The target is an IrrE N-terminal-like domain-containing protein from unclassified Candidatus Gracilibacteria.

Here is its sequence: MPCPYSYCSENGIILNRYNFSAIDGICSKMGENFYIGLKKGLDFIKEREVLAHEIGHILTDTADNIHVSKYDEQLADISGREFLINADDLVSLIEENEGVADASILASHFGVSVETMQTRICEVFNLPKIF

And here is our starting minibinder: MPVLRIHRVDGKDKEPVWSIVERELAEIMERLEERSGSLSPSTLRAIGDALIQAKAALRTPDDDDEFEFEFEID

Structure prediction before any mutation:
Amino acid sequence: MPCPYSYCSENGIILNRYNFSAIDGICSKMGENFYIGLKKGLDFIKEREVLAHEIGHILTDTADNIHVSKYDEQLADISGREFLINADDLVSLIEENEGVADASILASHFGVSVETMQTRICEVFNLPKIF
Amino acid sequence: MPVLRIHRVDGKDKEPVWSIVERELAEIMERLEERSGSLSPSTLRAIGDALIQAKAALRTPDDDDEFEFEFEID
Repeated sequence: MPCPYSYCSENGIILNRYNFSAIDGICSKMGENFYIGLKKGLDFIKEREVLAHEIGHILTDTADNIHVSKYDEQLADISGREFLINADDLVSLIEENEGVADASILASHFGVSVETMQTRICEVFNLPKIF
Repeated sequence: MPVLRIHRVDGKDKEPVWSIVERELAEIMERLEERSGSLSPSTLRAIGDALIQAKAALRTPDDDDEFEFEFEID
């Protein structure tokens, strides 16, 4: 399972925590360096998801913009979810369980919230959101 | 150590404050990018920290006041 914290250390991404008031995370680029700021006090799962979202900006080349469009935020969201929940791994795990997609069990497996897992299942299987 | 200062500027400027501040910050980032190869690793880390805080401040502007950025490189 890819670890977003290990990804940062392995790729020289500088990660720090801040007393943000209105946002949970943000990233920036300067030269060959990438920087990620996380809000202090996020619970473990939330912090993982926020960090993956910011990595998503790096992977989609949207980390150097001062203003990030809603489209760019959507790209970062999708990229971050794919980073935490690889589509082939998700399909394989569901097939191993005879097609049963218990979002709570799957979420625990990938280290994400149930809401994130439900969103990812809909993305991978092209399904309408279920409750 | 470089220091980024963000000031709230009380004004009645009709141009959207956020677009002005974003443009100025982008210009500052461009100038720093051109010089990044000549800056020490500790200076680059301090600049990155300042950029993170500046971009975060732009996400939550207080009232309709204008923001002004100031870079100091030690």

Every structure here, and every gain or loss in binding, is computed rather than measured.

Our first design makes the substitution Arg45Asn in the binder's second helix, where arginine rests against the target's Ile14. The predicted binding outlook is positive, so this becomes the parent, the best design so far and the one we build on. Asparagine meets target Tyr35 and hydrogen-bonds to it, which may outweigh a lost contact between binder Thr60 and target Ala22.

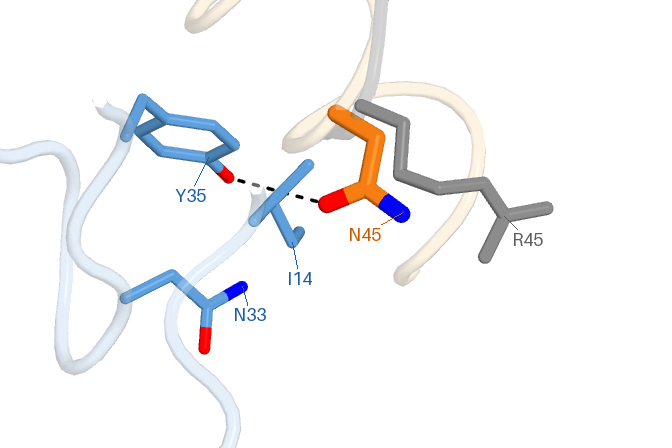
Arg45Asn is shown with the old side chain gray, the new one orange, and target Ile14, Asn33 and Tyr35 blue. These views use one predicted model apiece and draw its polar contacts as dashes; some don't hold up in repeat predictions, and the text doesn't count them.

Next door we try Leu44Tyr, at a residue whose backbone hydrogen-bonds to target Tyr35. Relative to the parent, it is predicted to bind far worse. No reliable pose emerges; perhaps the ring is too bulky here.

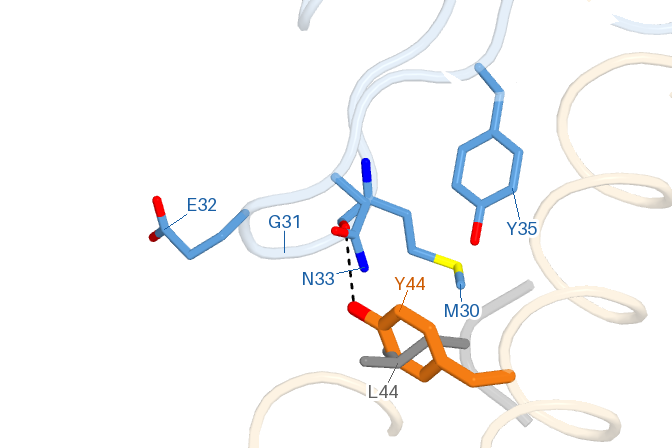
Leu44Tyr appears beside target Met30, Asn33 and Tyr35.

Now we pair Leu44Lys, at that same position, with Ala56Gly, where alanine touches target Phe20. With these substitutions, affinity is expected to decrease. The binder's placement becomes uncertain. Glycine removes a methyl group and tends to loosen helices, but either change could be responsible.

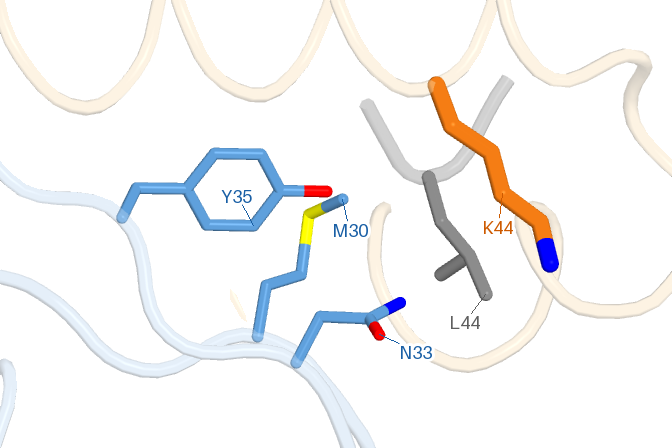
Leu44Lys is drawn with target Met30, Asn33 and Tyr35.

Arg59Tyr replaces a second-helix arginine that touches target Ile23 and hydrogen-bonds to the backbone of target Ile66. The computed outlook is neutral, and we keep the parent. Tyrosine retains only the Ile23 contact, suggesting that the hydrogen bond is dispensable here.

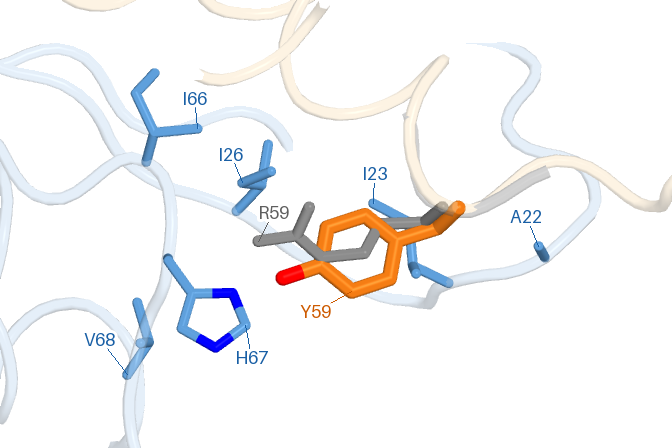
Arg59Tyr is shown near target Ile23 and Ile66.

The next design combines Ser36Phe, Asn45Arg and Asp49Ser. Ser36 grazes target Met30 and Gly31, while Asn45 and Asp49 hydrogen-bond to target Tyr35 and Tyr18, respectively. Predicted binding is about the same as the parent's, so nothing carries forward. Phe36 finds no lasting partner, Arg45 bonds to target Asn16, and Ser49 only brushes Tyr18. With first-helix contacts also rearranging, gains and losses may cancel.

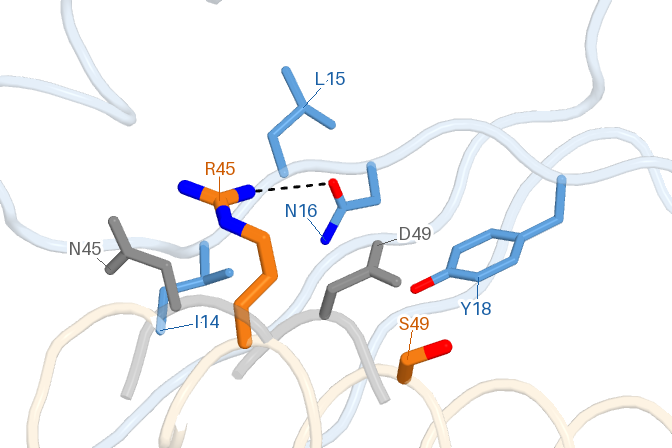
Asn45Arg and Asp49Ser appear near target Asn16 and Tyr18, with the old binder laid onto the new pose.

In the first helix, Glu22Lys reverses the charge of a residue lying against target Ile66. With this substitution, affinity is expected to increase, and we have a new parent. Lysine touches target Met30 and forms a salt bridge with target Asp64, which glutamate would tend to repel. Binder Trp18 also engages the target's Asp64 backbone and Ile66. Some other hydrophobic contacts are lost, but the better charge match plausibly reseats the helix.

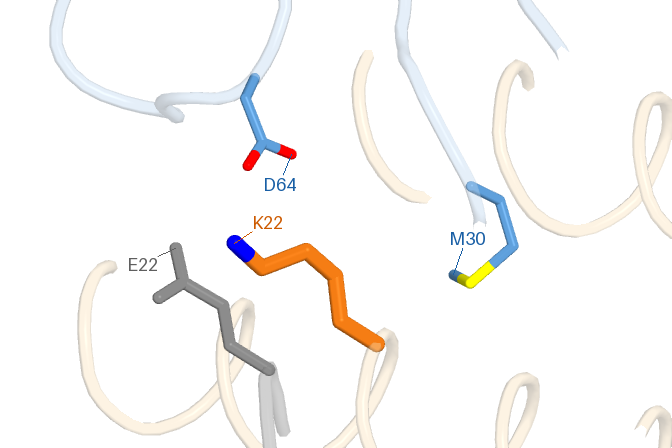
Glu22Lys is shown with target Met30 and Asp64, the old binder overlaid on the new pose.

Leu44Gln changes a leucine that now only skims target Ile14, Asn33 and Tyr35. The predicted outlook is negative. Glutamine still skims Ile14 and Tyr35, while binder Lys22 loses touch with target Met30. These small shifts offer no clear explanation.

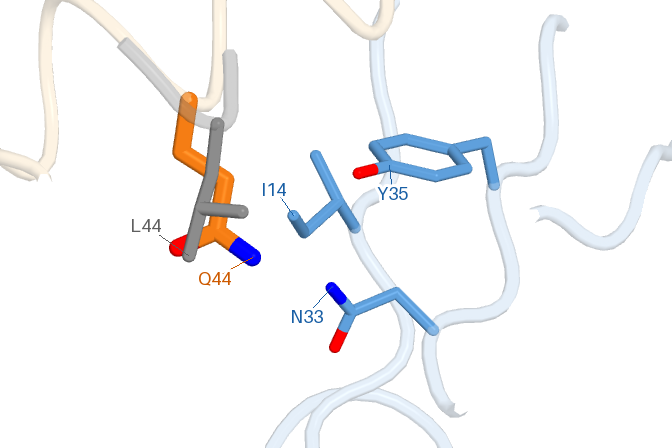
Leu44Gln sits beside target Ile14, Asn33 and Tyr35.

Now consider Asp49Met with Thr60Val. The aspartate leans on and hydrogen-bonds to target Tyr18; the threonine, in a loop, touches target Ala22. Relative to the parent, modelled binding is far worse. Valine keeps its contact, but methionine cannot replace the hydrogen bond, and binder Trp18 loses its hold as well. I suspect position 49, although neither substitution is tested alone.

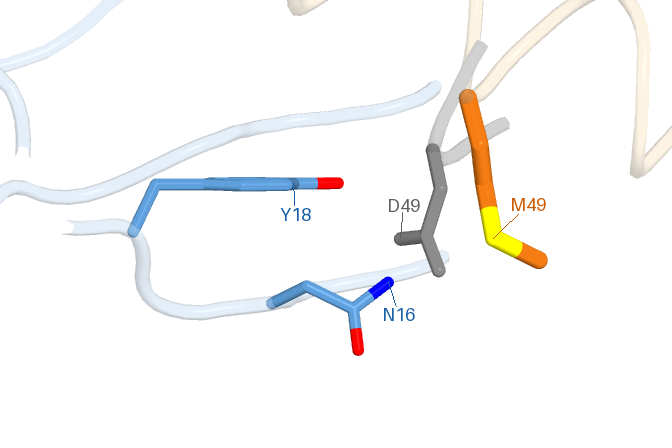
Asp49Met is drawn with target Asn16 and Tyr18.

Trp18Phe, Leu44Gln and Gln53Leu come together. Binder Trp18 bonds to the target's Asp64 backbone and touches its Ile66, Leu44 lies at the fringe, and Gln53 rests on target Tyr18. With these substitutions, affinity is predicted to fall. Leu53 keeps its partner and Gln44 meets target Ile14, but Phe18 merely grazes target Ser28. Phenylalanine lacks tryptophan's ring NH donor, which may contribute.

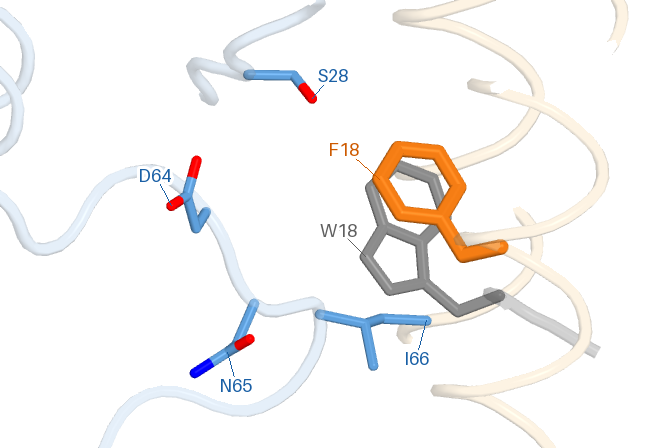
Trp18Phe appears with target Ser28, Asp64 and Ile66.

Next are Lys12Arg in a loop, and Pro16Ala and Glu33Ile in the first helix. None of the old residues steadily touches the target. The computed outlook is positive, and all three carry forward. The new residues make no steady contact either, so the interface doesn't explain it. Replacing proline might stabilize the helix, but we can't separate the effects.

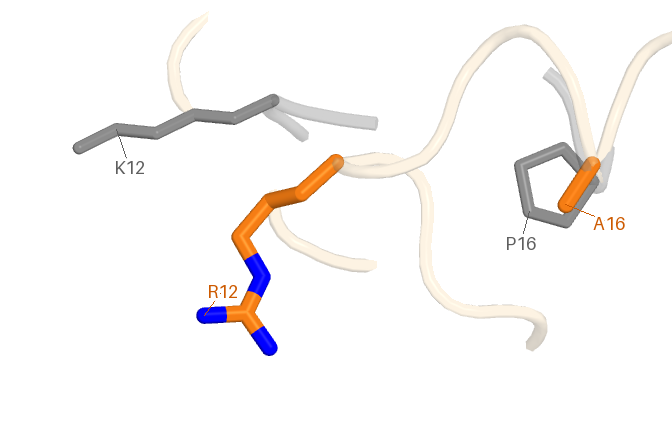
Lys12Arg and Pro16Ala are shown with no target residue close enough to draw.

Leu58Phe enlarges a second-helix residue that lies against target Ile66. Compared with the parent, it is predicted to bind far worse. Phenylalanine still touches Ile66, so the contacts give no reason; perhaps the rigid ring fits the space poorly.

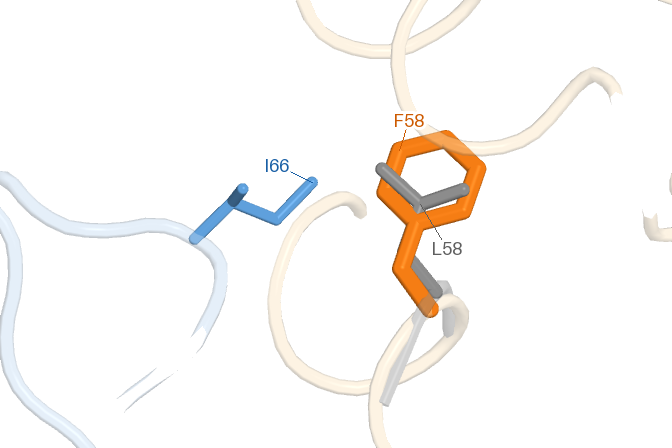
Leu58Phe is drawn beside target Ile66.

Trp18Thr returns us to the tryptophan, which now touches target Ser28 and Ile66 and bonds to the Asp64 backbone. With threonine there, affinity is expected to decrease. It keeps only the Ile66 contact, although binder Lys22 picks up a bond to that backbone. As the phenylalanine design hints, this position seems to favor a large ring that can donate a hydrogen bond.

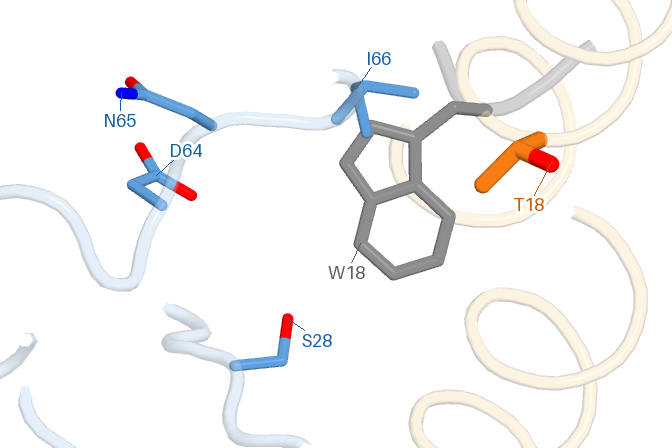
Trp18Thr is shown with target Ser28, Asp64 and Ile66.

We now combine Leu44Gln with Glu68Ser. Leucine still skims target Ile14, Asn33 and Tyr35, and the glutamate, on a binder strand, has no stable target partner. The predicted outlook is positive, making this the parent. Gln44 remains peripheral and Ser68 makes no steady contact. Since Leu44Gln alone fares worse in an earlier parent, Glu68Ser or the changed background may be responsible, but the contacts don't tell us.

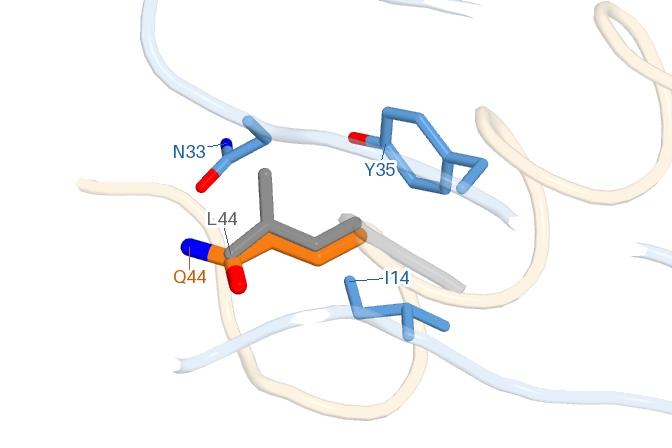
Leu44Gln appears near target Ile14, Asn33 and Tyr35.

Ala56Phe puts a ring where a methyl group meets target Phe20. Against the parent, computed binding is far worse. The ring reaches target Phe20 and Ile23, but binder Ile52 loses its own contact with Phe20. The added bulk probably pries apart a close fit.

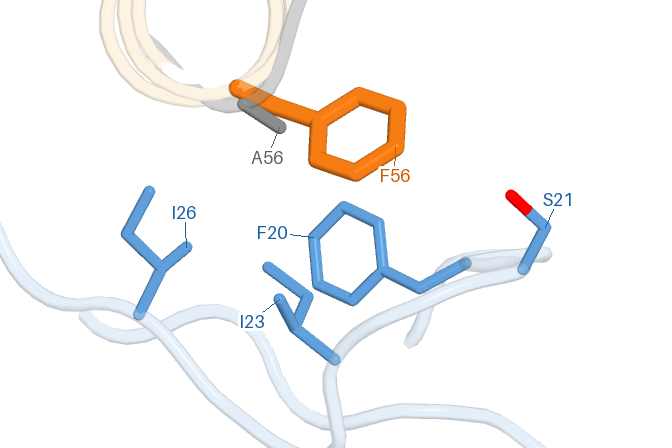
Ala56Phe is drawn with target Phe20, Ile23 and Ile26.

Lys55Trp replaces a lysine that lies against target Ile26 and Ile66 and hydrogen-bonds to the target backbone at Cys27, Ala63 and Asn65. With this substitution, affinity is predicted to drop sharply. Tryptophan makes broad contact but keeps only the Cys27 bond, and binder Lys14 and Trp18 lose contacts. Lysine's slender chain and ammonium tip seem better suited to a cluster of backbone carbonyls.

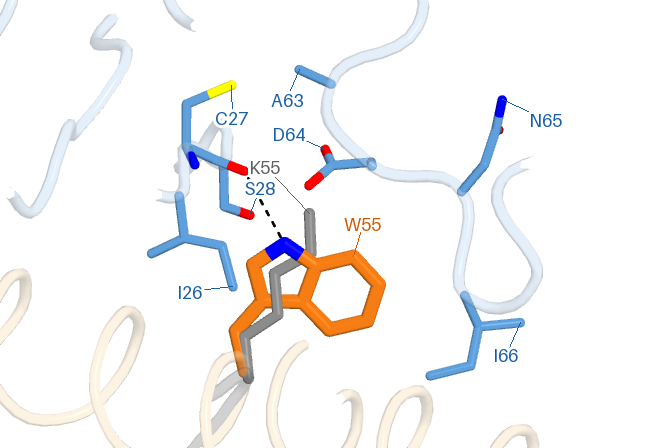
Lys55Trp is shown among target Ile26, Cys27, Ala63, Asn65 and Ile66.

Take Asp49Glu with Ile52Pro. The aspartate bonds to target Tyr18, and the isoleucine nestles among target Tyr18, Phe20, Ile26, Cys27, Tyr35 and Ile36. The predicted outlook is strongly negative. No dependable complex forms in the model. Proline could both disrupt the helix and vacate that hydrophobic patch, though glutamate may contribute.

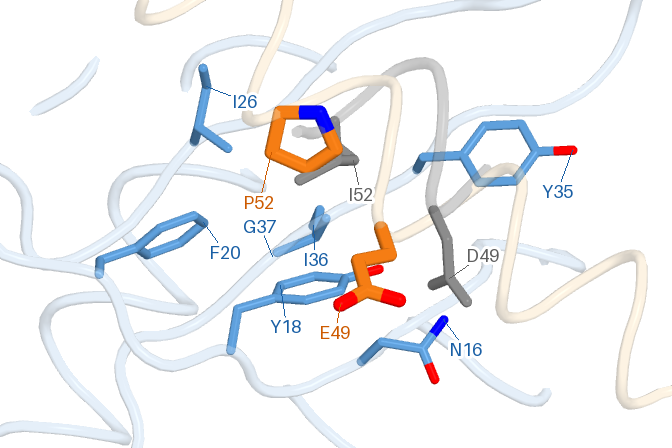
Ile52Pro and Asp49Glu appear with target Tyr18, Phe20, Ile26 and Tyr35.

Another design joins Glu15Lys, Asp49Glu and Leu51Pro. Glu15 touches target Ile66, Asp49 holds target Tyr18, and Leu51 lies against target Ser28, Met30 and Tyr35. Relative to the parent, it is expected to bind far worse. The binder cannot be placed with confidence. A mid-helix proline is again a suspect, but both proline designs also carry Asp49Glu.

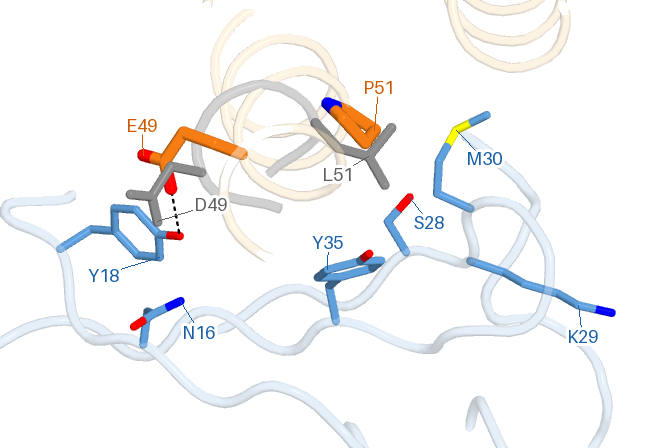
Leu51Pro and Asp49Glu are drawn with target Tyr18, Ser28, Met30 and Tyr35.

Then we try Ile28Val, Asp49Thr and Lys55Arg. Binder Ile28 has no steady target contact, while Asp49 and Lys55 make the hydrogen bonds we have just met. With these substitutions, predicted affinity falls steeply. The pose is too uncertain to read. Arginine's broad tip may not fit where lysine's does, though the other changes could share the blame.

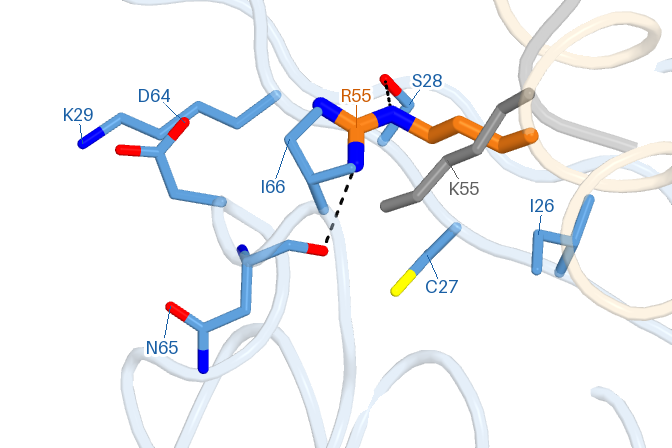
Lys55Arg is shown near target Ile26, Cys27, Asn65 and Ile66.

The best design overall is therefore the one that adds Leu44Gln and Glu68Ser to Arg45Asn, Glu22Lys, Lys12Arg, Pro16Ala and Glu33Ile. It has a confidently modelled interface and is predicted to bind far better than the start.

Here is its sequence: MPVLRIHRVDGRDKEAVWSIVKRELAEIMERLIERSGSLSPSTQNAIGDALIQAKAALRTPDDDDEFSFEFEID

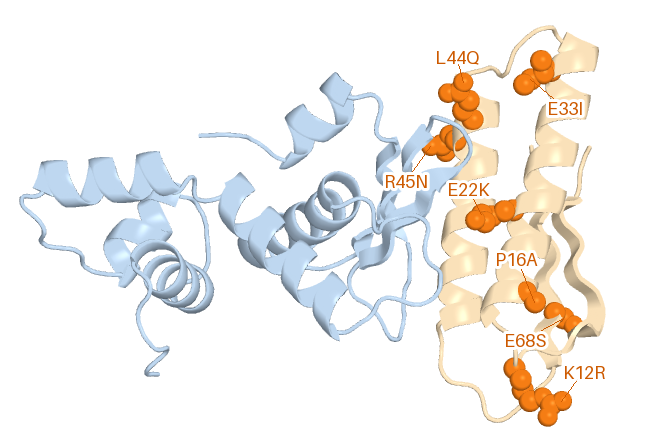
The whole final complex shows the target in pale blue and the binder in pale orange, with side chains that differ from the start as orange spheres.

So what does this target want? On the binder's second helix, the predictions favor hydrophobic Leu51 and Ile52 against the target's strands, a small alanine at 56 facing target Phe20, leucine at 58 beside target Ile66, and Lys55 reaching the target backbone. They also favor short polar side chains alongside: Asp49 for target Tyr18, and Asn45, which bonds first to target Tyr35 and in the final complex to target Asn16. On the first helix, they favor Trp18 and a positive Lys22 near target Asp64, with Leu25 and Met29 covering target Met30.

Binder position 59 tolerates tyrosine, and changes away from the interface may help. The predictions argue against aromatic bulk at 44, 55, 56 or 58, against shrinking Trp18 and, less directly, against proline in the second helix.